# Side-chain requirements for a nanobody against a bacterial pleckstrin homology domain

A surface that sets a helix beside a β-strand asks a binder to do several things at once: cover apolar side chains, satisfy exposed backbone groups and accommodate nearby charges. Such a site on a bacterial pleckstrin homology domain-containing protein from *Corynebacterium* was the target for a nanobody (VHH).

Target sequence: MAELKITEQRVTVELDWWEKVVARRSHLTVPRRAIQAVTLVDDACTAVGEGRRVSATRVRGLTYTGTITTEDGSRSSSFVACHGRGPGIVLELKDVTLDRIVISTAAAHRYAALLNPA

Starting nanobody: QVQLVETGGGLVQPGGSLKLSCAASGSISRFNLLGWYRQAPGKQRELVATMFREGMTHSEDSVKGRFTISRDNAKNTVYLQMNSLKPEDTAVYYCNAGRFEGPAQYYWGQGTQVTVSS

Residues were numbered sequentially along each chain, not by an antibody scheme. All structures and outcomes came from computational prediction, and none was measured in an assay. Each mutant was made from, and compared with, the best design so far, here called the template.

## CDR2 and the central contacts

The first mutant changed binder Arg53 to Lys, at a CDR2 position that formed a salt bridge with target Asp42. The change was expected to hurt, and no reliable pose emerged. Since lysine kept the positive charge, the reach or shape of arginine's guanidinium group may have mattered.

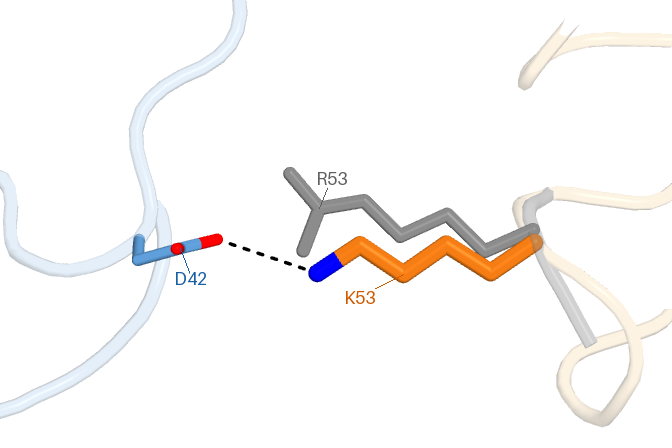
Binder Arg53 to Lys beside target Asp42, with the old side chain in gray, the new one in orange and the target in blue. Only one of the repeated predictions is pictured each time, with dashes for its possible hydrogen bonds; only those that persist from model to model count as bonds in the text.

Binder His58, also in CDR2, lay against target Arg110 and hydrogen-bonded to it. His58 to Tyr was expected to hurt badly. The complex could not be modelled with confidence, so a poorer fit of the larger ring remained only a possibility.

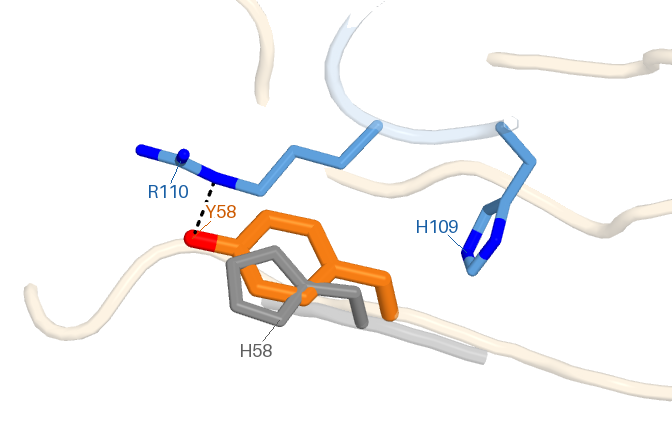
Binder His58 to Tyr, with target His109 and Arg110.

A double mutant combined Phe52 to Gln in CDR2 with Asn96 to Leu in CDR3. The phenylalanine had rested on target Leu40 and His109, and the asparagine had hydrogen-bonded to target Asn116. Together the changes were expected to hurt greatly, and the binder's placement became uncertain. A leucine side chain could not supply that hydrogen bond, but neither change could be blamed individually.

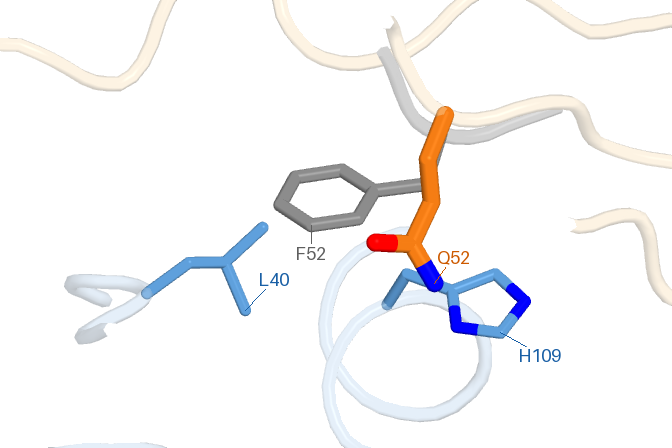
Binder Phe52 to Gln, overlaid on the template's pose, with target Leu40 and His109.

His58 to Glu replaced the binder's ring at target Arg110 with an acid. This too was expected to hurt severely, and it gave no dependable pose. An opposite charge was apparently no substitute for histidine's compact combination of packing and hydrogen bonding.

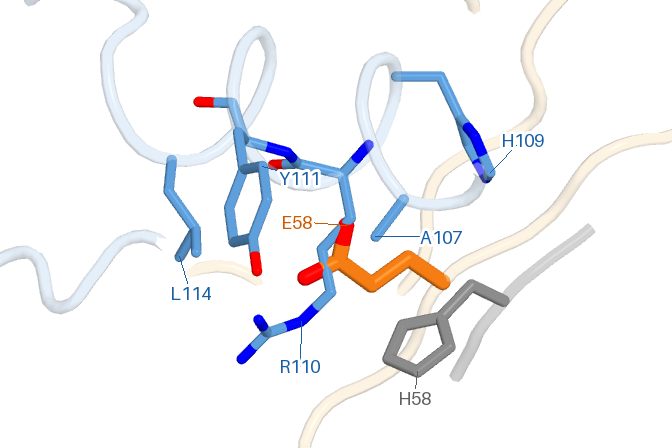
Binder His58 to Glu, overlaid on the template's pose, with target residues including His109, Arg110 and Leu114.

In CDR3, Phe100 to Leu altered a binder residue that touched target Val38, Leu40 and Asn116 and shared a backbone hydrogen bond with Leu40. The change was expected to help, and the mutant became the template. Leucine kept the strand contacts and the backbone bond while exchanging Asn116 for Ala112 on the target helix. Elsewhere, binder Leu33 gained contact with target Leu40, binder Thr50 with target His109, and binder Met56 with target Pro87. A smaller but still apolar side chain may have let the surfaces settle closer together.

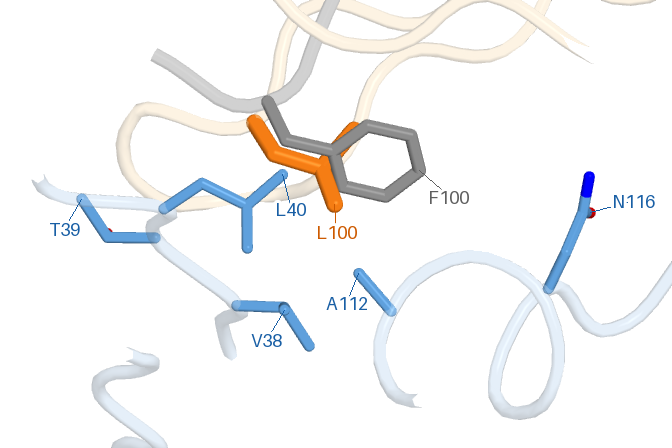
Binder Phe100 to Leu, with target Val38, Thr39, Leu40, Ala112 and Asn116.

## The face of the helix

His58 to Tyr was repeated on the Leu100 template, where the binder's histidine touched target His109 and Arg110 and hydrogen-bonded to the latter. In this setting it was expected to hurt. Tyrosine retained all of those interactions, so the contacts did not explain the result.

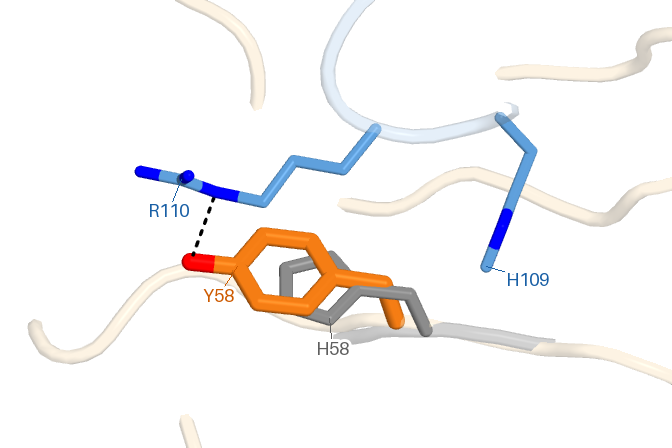
Binder His58 to Tyr, shown against target His109 and Arg110.

Thr50 to Val exchanged a hydroxyl for a methyl group where the binder's CDR2 met target His109 and Ala113. The substitution was expected to hurt substantially. Valine reached only Ala113, while binder Met56 lost target Pro87 and binder His58 lost target His109. Threonine's small, polar side chain perhaps helped to seat this part of CDR2 on the helix.

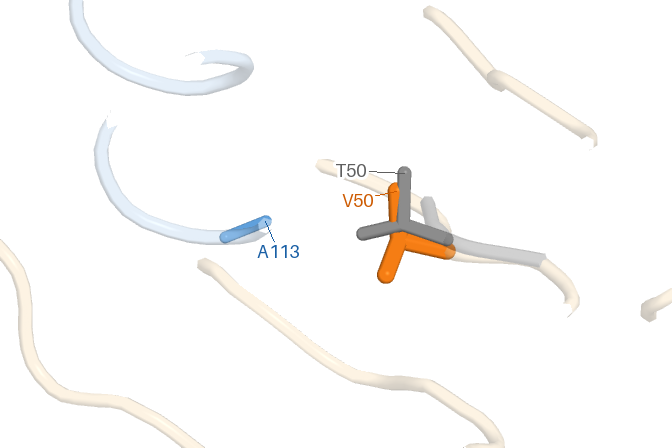
Binder Thr50 to Val beside target Ala113, with the template overlaid on the mutant's pose.

## Between the strand and the helix

Binder Asn32 in CDR1 only grazed target Leu40. Changing Asn32 to Asp was expected to hurt considerably, and no convincing complex was predicted. So faint a contact hardly accounted for this, although a new charge near an apolar surface could have been costly.

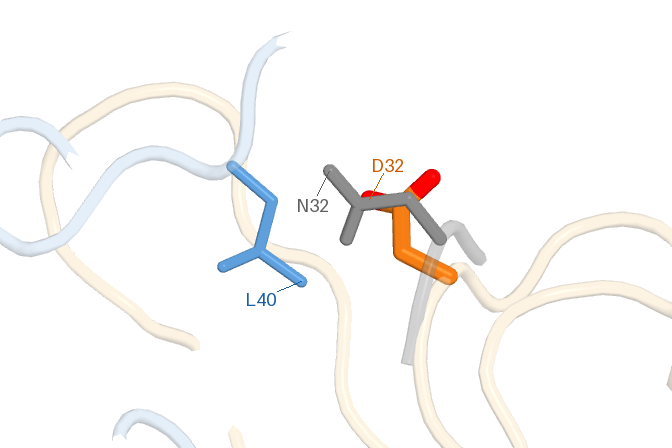
Binder Asn32 to Asp, with target Leu40.

Leu100 to Gly removed the binder side chain lying on target Val38, Leu40 and Ala112, at the position that paired with the Leu40 backbone. Its removal was expected to hurt badly and left the pose unresolved. Glycine probably both emptied an apolar space and loosened the backbone, suggesting that leucine's advantage over phenylalanine was one of fit.

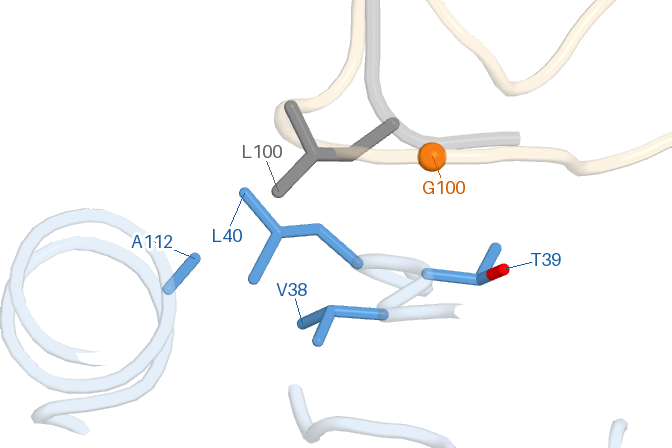
Binder Leu100 to Gly, with target Val38, Thr39, Leu40 and Ala112.

Binder Leu33 in CDR1 spanned target Leu40 on the strand and His109, Ala112 and Ala113 on the helix. Leu33 to Lys was expected to hurt severely. There was no trustworthy pose to inspect, but burying a charge in this largely apolar patch was a plausible cause.

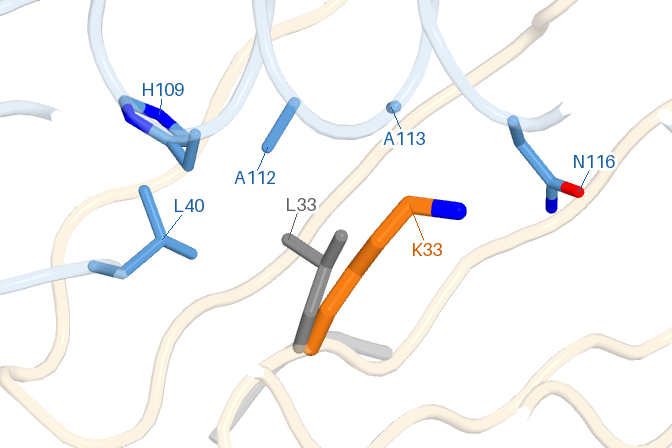
Binder Leu33 to Lys, overlaid on the template's pose, with target Leu40, His109, Ala112, Ala113 and Asn116.

Leu33 to Phe offered the same target patch an aromatic ring. It was likewise expected to hurt greatly, with the binder's position again in doubt. Hydrophobicity alone seemed insufficient, perhaps because the ring was too bulky.

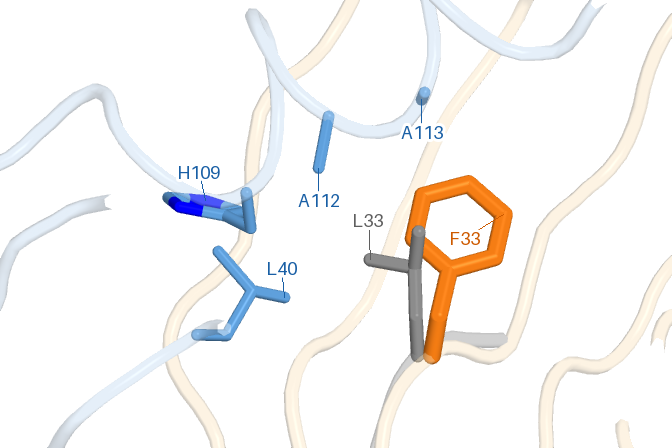
Binder Leu33 to Phe, overlaid on the template's pose, with target Leu40, His109, Ala112 and Ala113.

Another mutant paired Phe52 to Tyr with Leu100 to Phe. Binder Phe52 had touched target Leu40, Val41 and His109, and binder Leu100 had covered target Val38, Leu40 and Ala112. The pair was expected to hurt badly and yielded no secure pose. Undoing the earlier change at position 100 probably contributed, but the effect of tyrosine could not be separated from it.

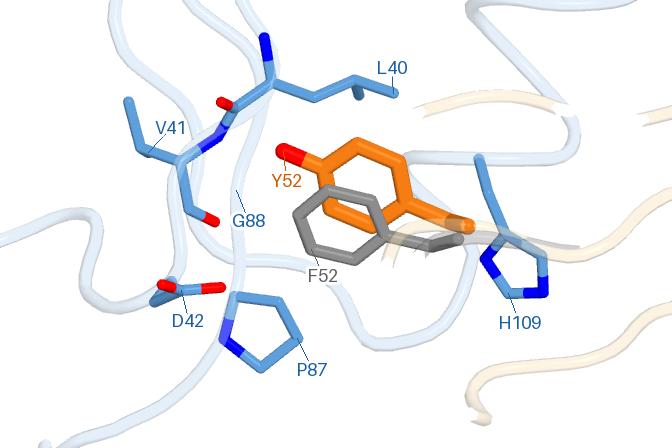
Binder Phe52 to Tyr, overlaid on the template's pose, with target residues including Leu40, Val41 and His109.

## The helix and its C-terminal loop

Thr50 to Met lengthened the binder side chain facing target His109 and Ala113. This was expected to hurt substantially, and the complex was not reliably placed. Taken with valine, methionine suggested a position sensitive to polarity and possibly to size.

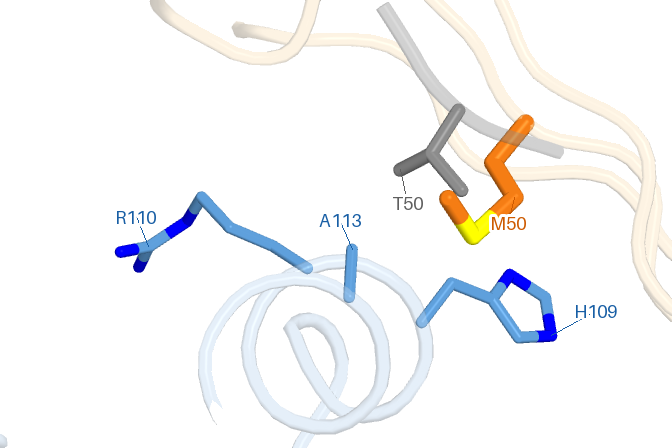
Binder Thr50 to Met, with target His109, Arg110 and Ala113.

Binder Tyr106 in CDR3 lay over target Asn116 and Pro117 and hydrogen-bonded to the backbone of target Ala112. Tyr106 to Phe was expected to hurt. Only the Asn116 contact survived, so the cost may have come from the lost packing against proline, the missing hydroxyl bond, or both.

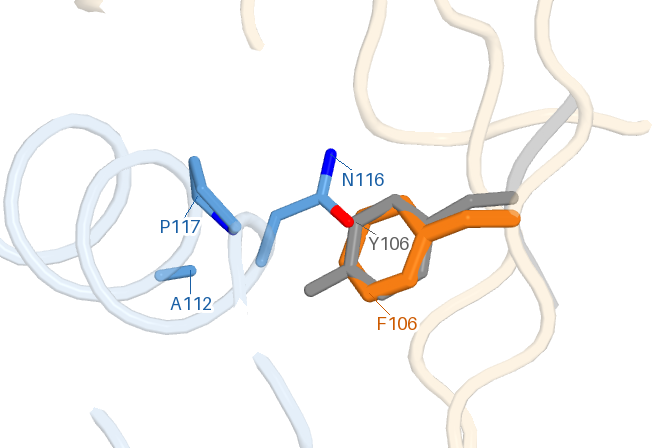
Binder Tyr106 to Phe, with target Ala112, Asn116 and Pro117.

Leu33 to Ala shortened the binder residue that bridged target Leu40 and the helix. The truncation was expected to hurt severely, and no well-defined pose resulted. Alanine probably left a cavity at a position where charged and bulkier replacements had also fared poorly.

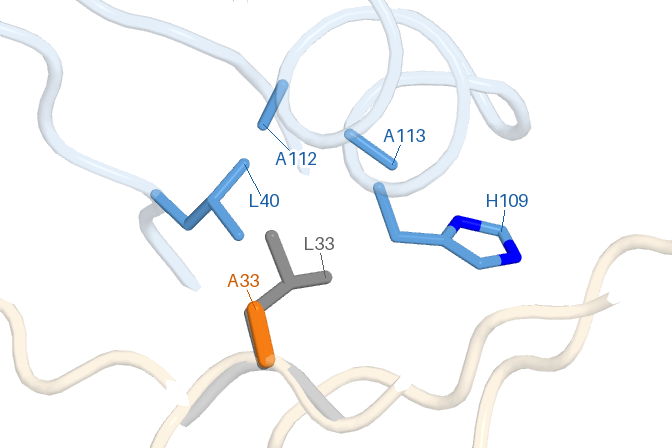
Binder Leu33 to Ala, overlaid on the template's pose, with target Leu40, His109, Ala112 and Ala113.

Phe52 to Ser was combined with Tyr106 to Trp. The binder's phenylalanine had contacted target Leu40, Val41 and His109, and its tyrosine had engaged target Asn116, Pro117 and the Ala112 backbone. Jointly the changes were expected to help, and both entered the template. Serine touched only His109, while tryptophan covered Asn116 and Pro117 without the backbone bond. Binder Asn32 now packed against target Leu40, and binder Tyr37 against target Asn116.

There were also losses. Target Asp42 no longer formed a salt bridge with binder Arg53 and lay near the like-charged binder Glu54, while binder Met56 and His58 parted from target Pro87 and His109, respectively. The broad indole, the extra room at position 52, or both may have allowed a fit that outweighed these costs, but neither change was tested alone.

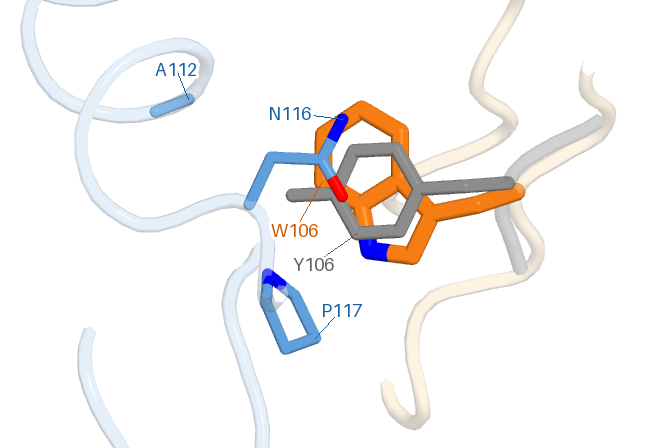
Binder Tyr106 to Trp, with target Ala112, Asn116 and Pro117.

## The interface as a whole

The best design carried Phe52 to Ser, Phe100 to Leu and Tyr106 to Trp. Relative to the starting nanobody, these changes together were expected to help greatly, although the interface was predicted with only moderate confidence.

Final nanobody: QVQLVETGGGLVQPGGSLKLSCAASGSISRFNLLGWYRQAPGKQRELVATMSREGMTHSEDSVKGRFTISRDNAKNTVYLQMNSLKPEDTAVYYCNAGRLEGPAQWYWGQGTQVTVSS

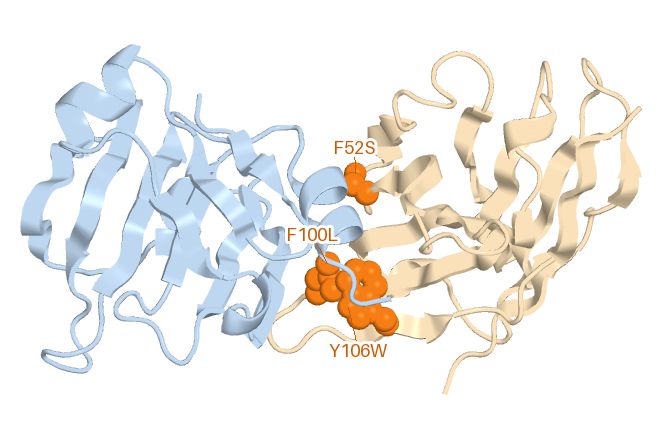
The final complex, with the target in pale blue, the binder in pale orange and side chains that differ from the start as orange spheres.

The predictions favored medium-sized aliphatic side chains where the target's strand met its helix: leucine at binder position 33, bridging the two, and leucine at 100, with its backbone paired to target Leu40. Along the helix they favored a small, polar threonine at binder position 50 and histidine at 58. Over target Asn116 and Pro117 they favored a large aromatic residue at binder position 106, with tryptophan supported only in combination with Ser52. Binder framework residues Tyr37, Gln44, Leu47 and Glu60 also made contacts but were never varied.

The predictions argued against charging, enlarging or truncating binder Leu33, and against glycine at 100, valine or methionine at 50, tyrosine or glutamate at 58, and aspartate at 32. Even lysine for Arg53 and phenylalanine for Tyr106 were disfavored. Overall, they favored a close fit across strand and helix, which mere chemical resemblance between side chains seldom preserved.